# Nanobody mutations against a RelE family toxin

The target is a type II toxin-antitoxin system RelE family toxin from Paenibacillus.

Target sequence: MFTIEFVSKRVEKEMNGFRKEEIITIQNVLEILTNNPRPLHLDYGSVNRCSEVKRIKAKRIRMFYTIDDKKGIIYIGKIDNRDSHCYGKNIRTWFTAS

Starting nanobody, numbered sequentially along the chain: QVQLQESGGGLVQAGGSLRLSCAASERIFRLHAMGWFRQAPGREREFLAQILTIVGYPYYAESVKDRTTISRDNAKNTVYLEMNNLNADDTGIYFCAATTRALSDNEEEYKYWGQGTQVTVSS

Here is the predicted structure of the unmutated complex.
Amino acid sequence: MFTIEFVSKRVEKEMNGFRKEEIITIQNVLEILTNNPRPLHLDYGSVNRCSEVKRIKAKRIRMFYTIDDKKGIIYIGKIDNRDSHCYGKNIRTWFTAS
Amino acid sequence: QVQLQESGGGLVQAGGSLRLSCAASERIFRLHAMGWFRQAPGREREFLAQILTIVGYPYYAESVKDRTTISRDNAKNTVYLEMNNLNADDTGIYFCAATTRALSDNEEEYKYWGQGTQVTVSS
């Protein structure tokens, strides 16, 4: 079983702009991740050119995370509800919260 | 049986604040949501607040939301309740509980309960 960690307060603040239904969707997906960090039954995959970063889409919500299999930790680096296909080369910086 | 353990109750002055803690086992903390209820003497148990433990999203009873904060610490498997501007009507036993139901104010949906902690507000 994996532990969910938000990489910074920025990620937690991103959820302040979501609707209640979207928050519940996020919670349900994160619960799935605690038991299955690579859920093939969801809209799941690796980020292009950044394969250590995983992406899940649920409705309009996009969640980006990394998996530390040794520690059993999933790091949530970004949660976004915008309809955008390009995140550029800044994806890794989401996970370097220092 | 390992359950939920409330702490932080006691005597508080009117106009003051309370801060309660609820320590849970990892299994119960990760169930889905945890909440706070209270029971004043001679009254039915009343929902105060719930938090979705993974995301930290709070849900409050309308009657107390302007002076109440629920929070959690995932590292300690602990949920907190803060309530400000206390009055005598806030006296009662405060219970921590856990459920699989998001945004639920229905005590029947809460499967696990602490023993409760007494809060007494003096004038």
């Amino acid at each position: 079983m994996f532990t969910i960690e938000f990489v910074s307060k920025r990620v937690e603040k991103e959820m302040n702009g979501f609707r209640k239904e979207e928050i519940i969707t996020i919670q349900n997906v994160l619960e799935i991740l605690t038991n299955n960090p690579r859920p093939l039954h969801l809209d799941y995959g690796s980020v292009n050119r950044c394969s250590e970063v995983k992406r899940i889409k649920a409705k309009r919500i996009r969640m980006f995370y990394t998996i530390d299999d040794k520690k059993g930790i999933i790091y949530i680096g970004k949660i976004d509800n915008r309809d955008s296909h390009c995140y550029g080369k800044n994806i890794r910086t989401w996970f370097t919260a220092s | 049986q390992v359950q939920l353990q409330e702490s932080g109750g006691g005597l508080v002055q009117a106009g003051g604040s309370l801060r309660l803690s609820c320590a849970a086992s990892e299994r119960i903390f990760r169930l889905h949501a945890m909440g706070w209820f209270r029971q004043a003497p001679g009254r039915e148990r009343e929902f105060l607040a719930q938090i979705l433990t993974i995301v930290g999203y709070p849900y409050y009873a309308e009657s107390v939301k302007d002076r109440t904060t629920i929070s959690r610490d995932n590292a300690k498997n602990t949920v907190y309740l803060e309530m400000n501007n206390l009055n005598a009507d806030d006296t009662g036993i405060y219970f921590c509980a856990a459920t699989t139901r998001a945004l639920s104010d229905n005590e029947e949906e809460y499967k696990y309960w602490g023993q409760g902690t007494q809060v007494t507000v003096s004038s």

All structures here are computer models, and the effects on binding are predicted from them rather than measured.

## CDR1 and CDR2 at the target's Q27 helix

The first mutant, T53E in CDR2, is predicted to bind worse than the starting design. The threonine only grazes target Q27, and the glutamate finds no steady partner. The losses appear in CDR1, where R30 gives up a hydrogen bond to the target's F2 backbone, and H32 loses its backbone hydrogen bond to target Q27 and its packing against target E31. The effect may therefore be indirect.

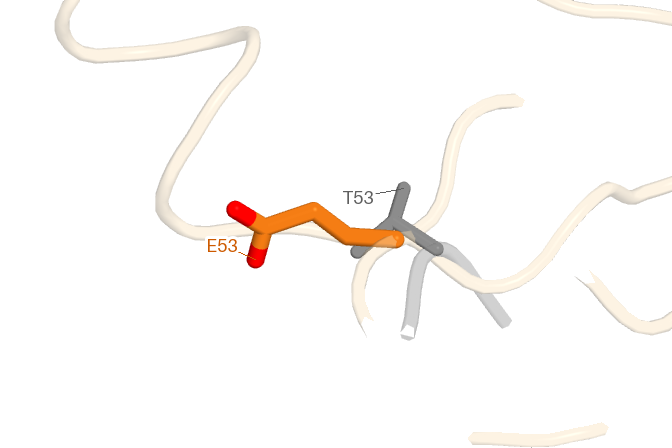
T53E, with the old side chain in gray and the new in orange; target residues, blue in these close-ups, are too distant to appear here. Only one of the repeated predictions is pictured each time, with dashes for its possible hydrogen bonds; the text goes by what most predictions agree on, which may be fewer bonds.

Together, H32N and I54Y are expected to reduce affinity. Asparagine hydrogen-bonds to target Q27 but abandons the histidine's packing and its bond to target E31. Binder I54 lies against target I4, Q27, L30 and E31, and tyrosine trades I4 for T34, suggesting that the ring sits away from the hydrophobic strand residue. Either change could be responsible.

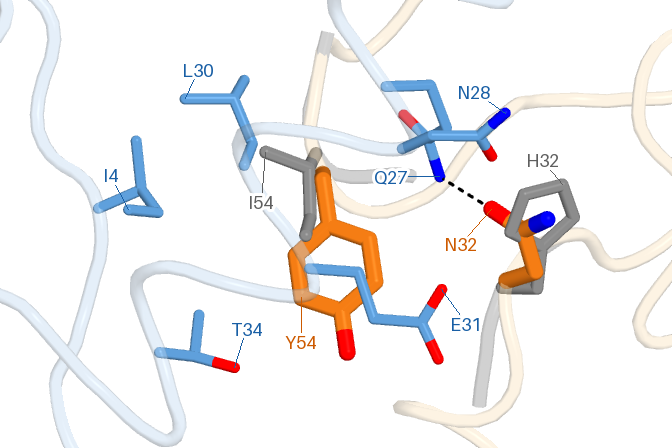
H32N and I54Y beside target I4, Q27, N28, L30, E31 and T34.

## CDR3 and CDR2 around target I23

Combining L103F and S104A in CDR3 is predicted to stabilize the complex. The leucine packs against target K20 and I24, and phenylalanine adds I23, while position 104 has no steady contact before or after. Elsewhere, binder V55 trades target I26 for L30, L52 loosens from target Q27, and R30 loses its bond to target F2. Broader hydrophobic coverage by the ring is the likely benefit, though it is not isolated. Both mutations are carried forward.

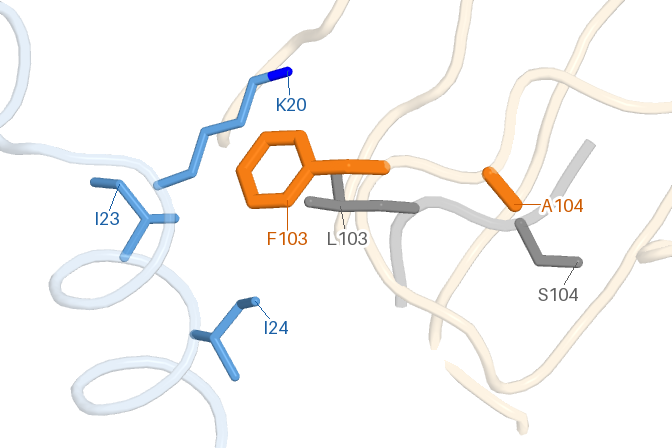
L103F and S104A with target K20, I23 and I24.

A CDR2 mutant carrying I54M, V55I, Y57F and Y59L is predicted to bind worse than the best design so far. M54 no longer packs on target Q27. I55 keeps target M15 and reaches F6, but loses L30 and both the packing and the backbone hydrogen bond at Q27. F57 still touches target I23, whereas L59 lets go of target K20. Binder H32 also loses its backbone bond to Q27, so a looser hold on that glutamine is a plausible cause.

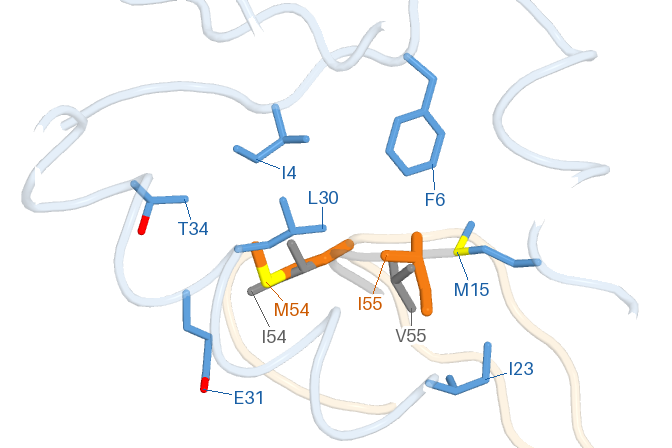
V55I and I54M among target I4, F6, M15, I23, L30, E31 and T34.

Y57F alone leaves predicted affinity about the same. The ring stays on target I23 and adds M15, so the hydroxyl appears dispensable. The best design so far keeps its tyrosine.

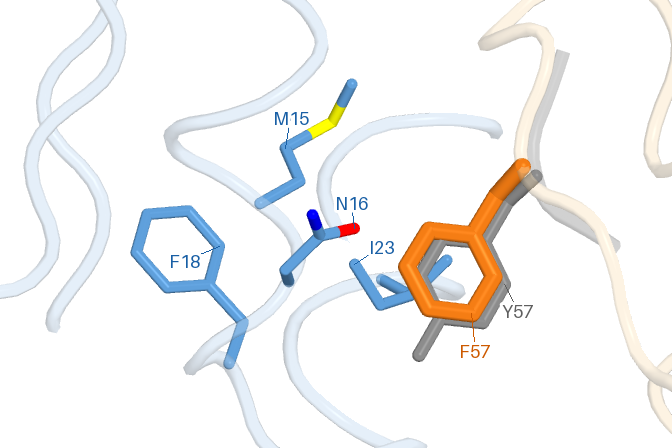
Y57F near target M15, N16, F18 and I23.

The combination of H32S, V55I, T100S and F103L is predicted to destabilize the complex. S32 hydrogen-bonds to target Q27 and E31, but the backbone bonds to Q27 from binder positions 32 and 55 disappear. I55 shifts from target Q27 and L30 toward F6 and I23, L103 lacks the phenylalanine's contact with I23, and S100 merely brushes target E31. The blame cannot be placed on any one mutation.

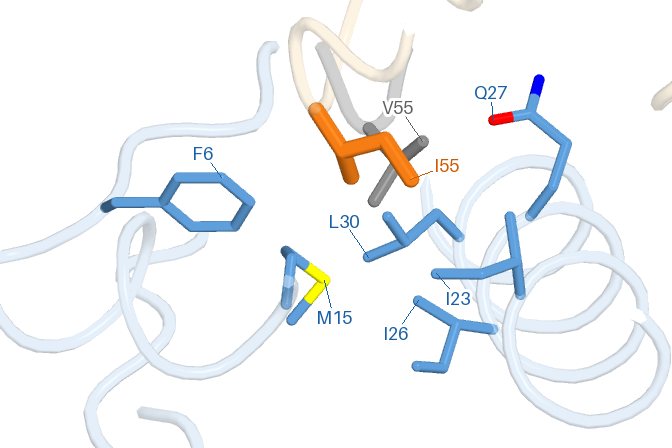
V55I with target F6, M15, I23, I26, Q27 and L30.

## The binder's hydrophobic contacts and their neighbors

R30L, T53H, I54N and Y59F together are expected to reduce affinity sharply. The mutant has no reliable modelled pose, so only the old contacts can guide us. Binder R30 and T53 scarcely touch the target and Y59 rests on target K20, while I54 packs against target Q27, L30 and E31. Making that isoleucine polar is a reasonable suspect.

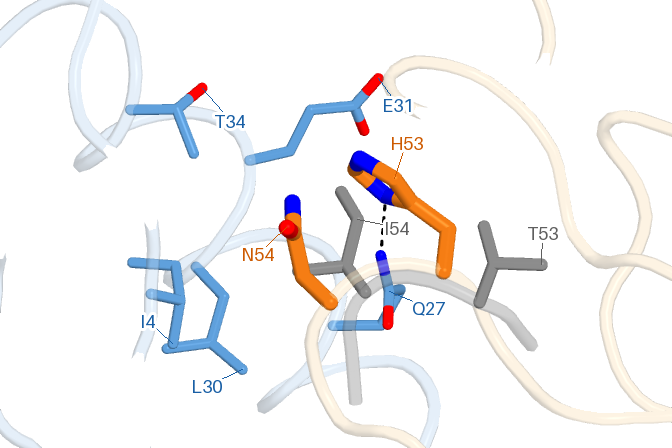
I54N and T53H with target I4, Q27, L30, E31 and T34.

With L52E, P58S, F103G and A104S, the nanobody is predicted to bind far worse, and again cannot be placed with confidence. Glycine removes the ring that covers target K20, I23 and I24, and glutamate puts a charge where leucine skims target I23. Both could be costly. Binder P58 and A104 have no steady contacts to lose, though replacing proline may loosen CDR2.

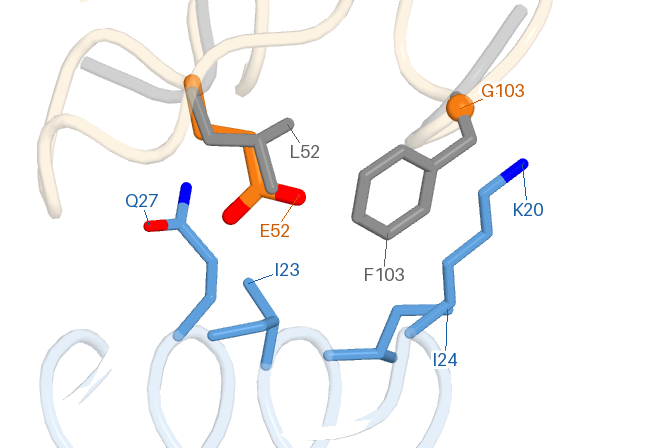
F103G and L52E laid onto the earlier design's pose, beside target K20, I23, I24 and Q27.

## Binder positions 32 and 57

On its own, H32S is expected to enhance affinity. Serine gives up the histidine's packing on target E31, but keeps the backbone hydrogen bond to Q27 and adds another bond to that residue. CDR2 gains too: I54 forms a backbone bond to target Q27, V55 regains target I26, and Y57 reaches target M15. The smaller side chain may let both loops settle around the glutamine. H32S joins L103F and S104A in the best design so far.

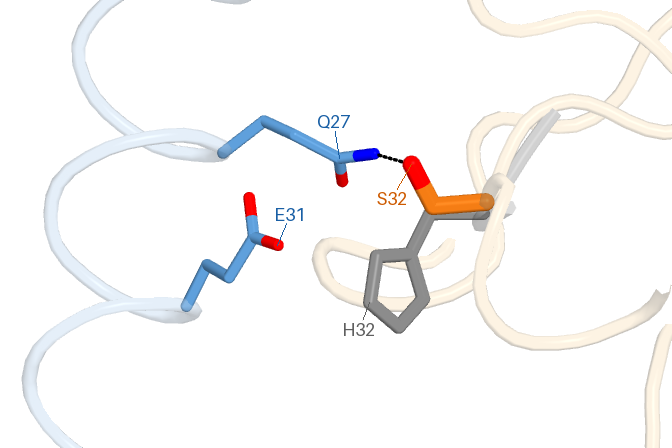
H32S beside target Q27 and E31.

Pairing S32A with Y57P is predicted to destabilize the complex severely, leaving no trustworthy pose. Alanine lacks the hydroxyl available for bonding to target Q27. Proline removes the ring lying on target M15 and I23 and restricts the CDR2 backbone. Either could contribute.

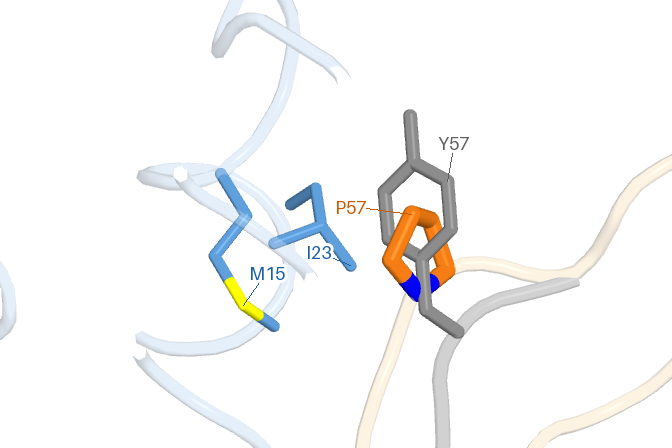
Y57P laid onto the earlier design's pose, with target M15 and I23.

## CDR2 and CDR3 between the target's helices and strand

The V55I and N106R mutant is predicted to bind worse. Valine packs against target M15, I26, Q27 and L30, and isoleucine exchanges I26 for F6 on the strand. The backbone bonds to target Q27 from binder positions 54 and 55 are both lost. Position 106 in CDR3 has no steady contact as either residue.

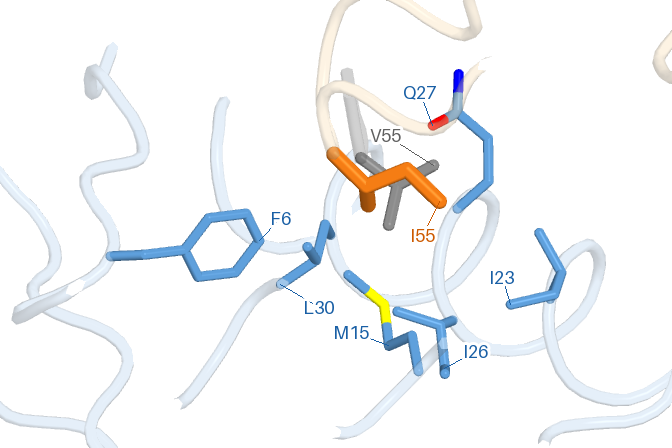
V55I among target F6, M15, I23, I26, Q27 and L30.

V55I by itself is also expected to reduce affinity, so it costs something in this background without any other change. The isoleucine touches target F6, M15 and L30 but leaves I26 and Q27, and the same two backbone bonds vanish. The extra carbon may reach the strand at the price of nudging the loop off the helix.

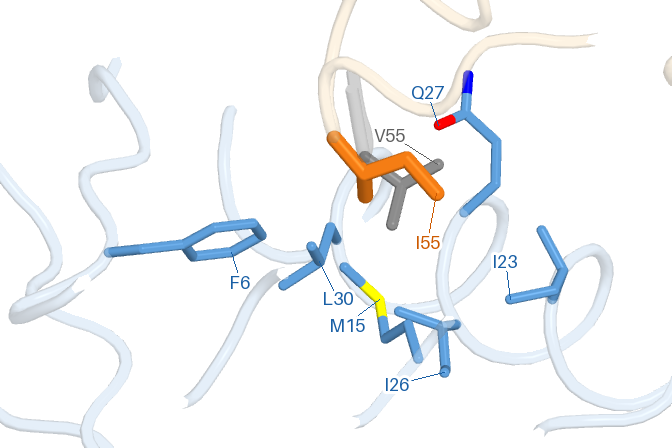
The single mutation V55I with target F6, M15, I23, I26, Q27 and L30.

Predicted affinity likewise falls when V55I is paired with K111D. I55 packs only against target F6 and M15, both CDR2 backbone bonds to target Q27 are missing, and binder Y57 leaves M15. The charge reversal in CDR3 occurs at a position with no steady target contact and offers no evident compensation.

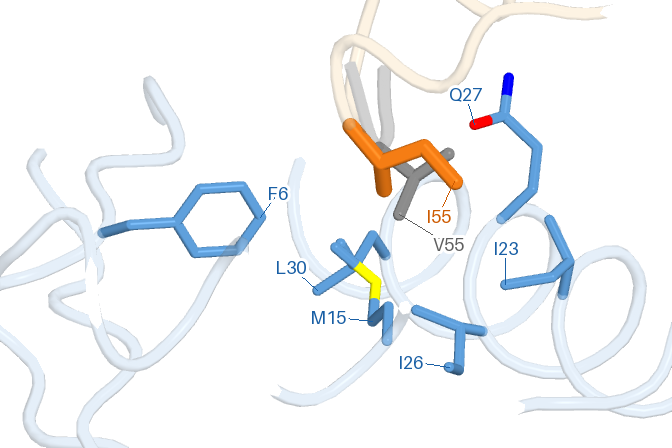
V55I from the mutant with K111D, near target F6, M15, I23, I26, Q27 and L30.

F103Y is predicted to destabilize the complex. Tyrosine retains target K20 and I24 but loses I23, leaving the same contacts that leucine makes. The hydroxyl may be hard to accommodate on this hydrophobic patch, and the result supports I23 coverage as the advantage of phenylalanine.

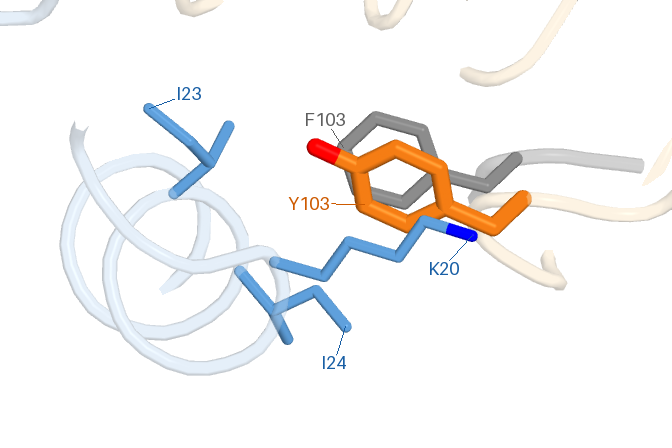
F103Y against target K20, I23 and I24.

A large drop in affinity is expected for I54F with V55I. F54 keeps target E31 and reaches T34 but leaves Q27 and L30, while I55 holds only target F6 and M15. Neither makes its backbone bond to Q27, and binder Y57 loses M15. Since the drop exceeds that of V55I alone, the ring probably adds to the damage. Like tyrosine here, it extends along the helix toward T34.

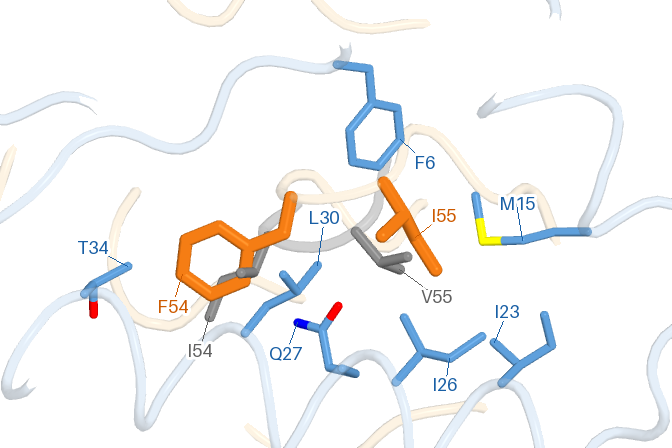
I54F and V55I with target F6, M15, I23, I26, Q27, L30 and T34.

The mutant with V55I and T100N is predicted to bind worse. Position 100 has no steady contact as threonine or asparagine. I55 again settles on target F6 and M15, and binder I54 gains target I4. That added packing on the strand apparently does not repay the loss of both CDR2 backbone bonds to target Q27 and of the contact between binder Y57 and M15.

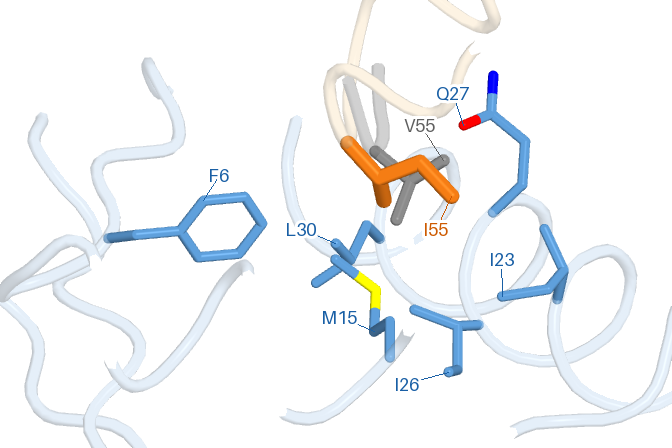
V55I from the mutant with T100N, beside target F6, M15, I23, I26, Q27 and L30.

## The target surface around E31

I54R is expected to reduce affinity. Arginine keeps the backbone bond to target Q27 and the packing on Q27, L30 and E31, and even adds T34 and a salt bridge to E31. The contacts do not explain the loss. Perhaps placing a flexible, charged chain beside target L30 costs more than the salt bridge returns.

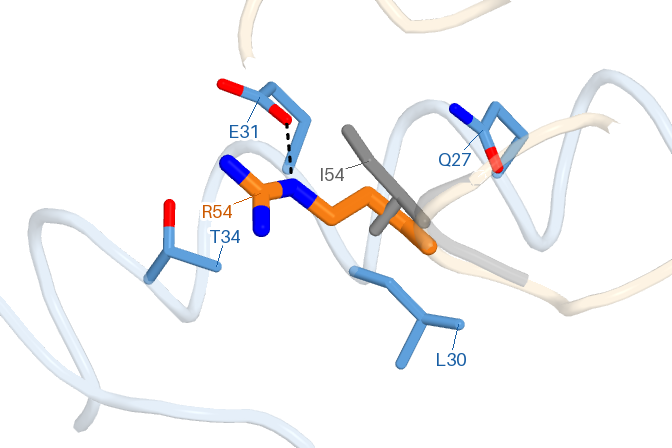
I54R with target Q27, L30, E31 and T34.

Together, F29V, V55I, R101I and A102K are predicted to stabilize the complex. Where A102 touches only target I24, lysine packs on I24 and Q27, hydrogen-bonds to N28 and forms a salt bridge with E31. V29 gains a contact with target M1, while position 101 still has no steady partner. I55 takes target F6 and M15 in place of valine's broader packing, but this time retains its backbone bond to Q27.

Around these changes, binder S32 switches one hydrogen bond from target Q27 to E31, and L52 packs on Q27. Binder I54 gains target I4 but loses its backbone bond, and Y57 leaves target M15. K102 is the most persuasive source of the gain, although no mutant isolates it and I55 may simply be tolerated. All four mutations are carried forward.

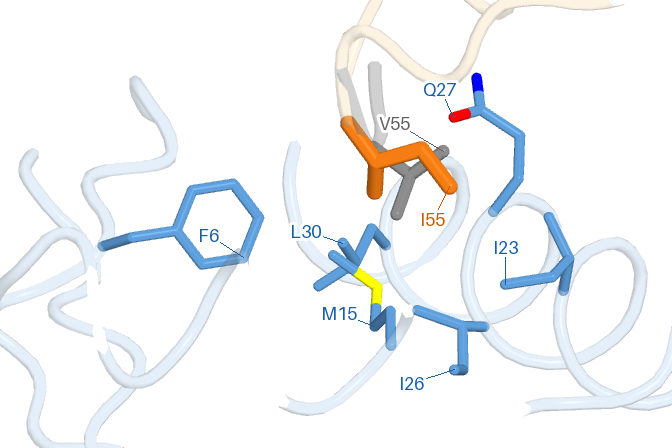
V55I from the mutant with F29V, R101I and A102K, among target F6, M15, I23, I26, Q27 and L30.

## CDR3 away from the contact surface

N106R makes little difference to predicted affinity. Neither side chain contacts the target steadily, which fits a position outside the interface, and the asparagine stays.

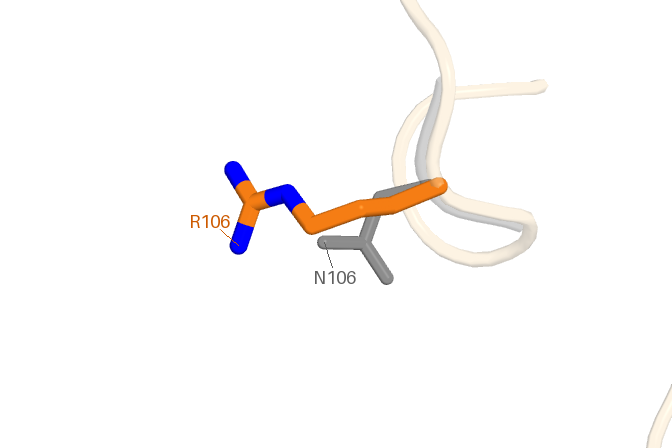
N106R, with no target residue near enough to be drawn.

## What this target wants from a binder

The best design overall carries F29V, H32S, V55I, R101I, A102K, L103F and S104A. It is predicted to bind far better than the starting nanobody, with a confidently modelled interface.

Final sequence: QVQLQESGGGLVQAGGSLRLSCAASERIVRLSAMGWFRQAPGREREFLAQILTIIGYPYYAESVKDRTTISRDNAKNTVYLEMNNLNADDTGIYFCAATTIKFADNEEEYKYWGQGTQVTVSS

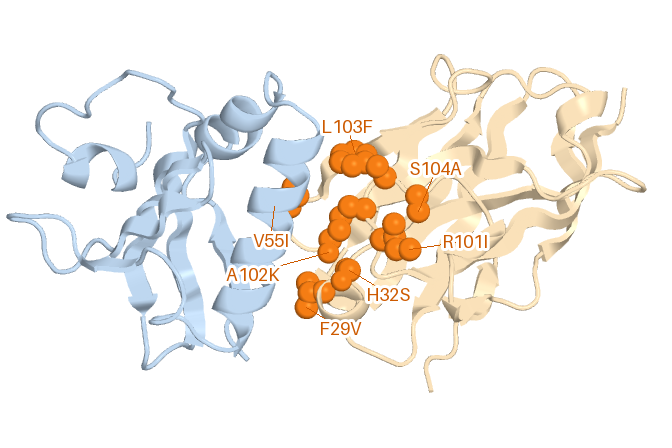
The whole final complex, with the target in pale blue, the binder in pale orange and side chains that differ from the start as orange spheres.

The predictions favor a binder organized around target Q27, with backbone hydrogen bonds to it from binder positions 32 and 55. They prefer a small, polar serine to histidine at 32. At 54 they favor isoleucine, which packs on target I4, Q27, L30 and E31. Position 55 suits a branched hydrophobic residue against target M15: valine fares better in the direct comparison, and isoleucine appears in an improved design only where its backbone bond survives.

Around target I23, the models favor an aromatic ring at binder 57, either tyrosine or phenylalanine, and phenylalanine specifically at 103 to span target K20, I23 and I24. Lysine at binder 102 appears well suited to the neighboring polar surface, laying its carbon chain on target I24 and Q27 while its amine meets N28 and E31.

The predictions discourage glutamate at binder 53, tyrosine at 103 and arginine at 54, and, on evidence from combined mutations, aromatic rings at 54 or the removal of the rings at 57 and 103. Above all, they suggest caution with changes that gain a hydrophobic contact at the expense of the backbone bonds to target Q27.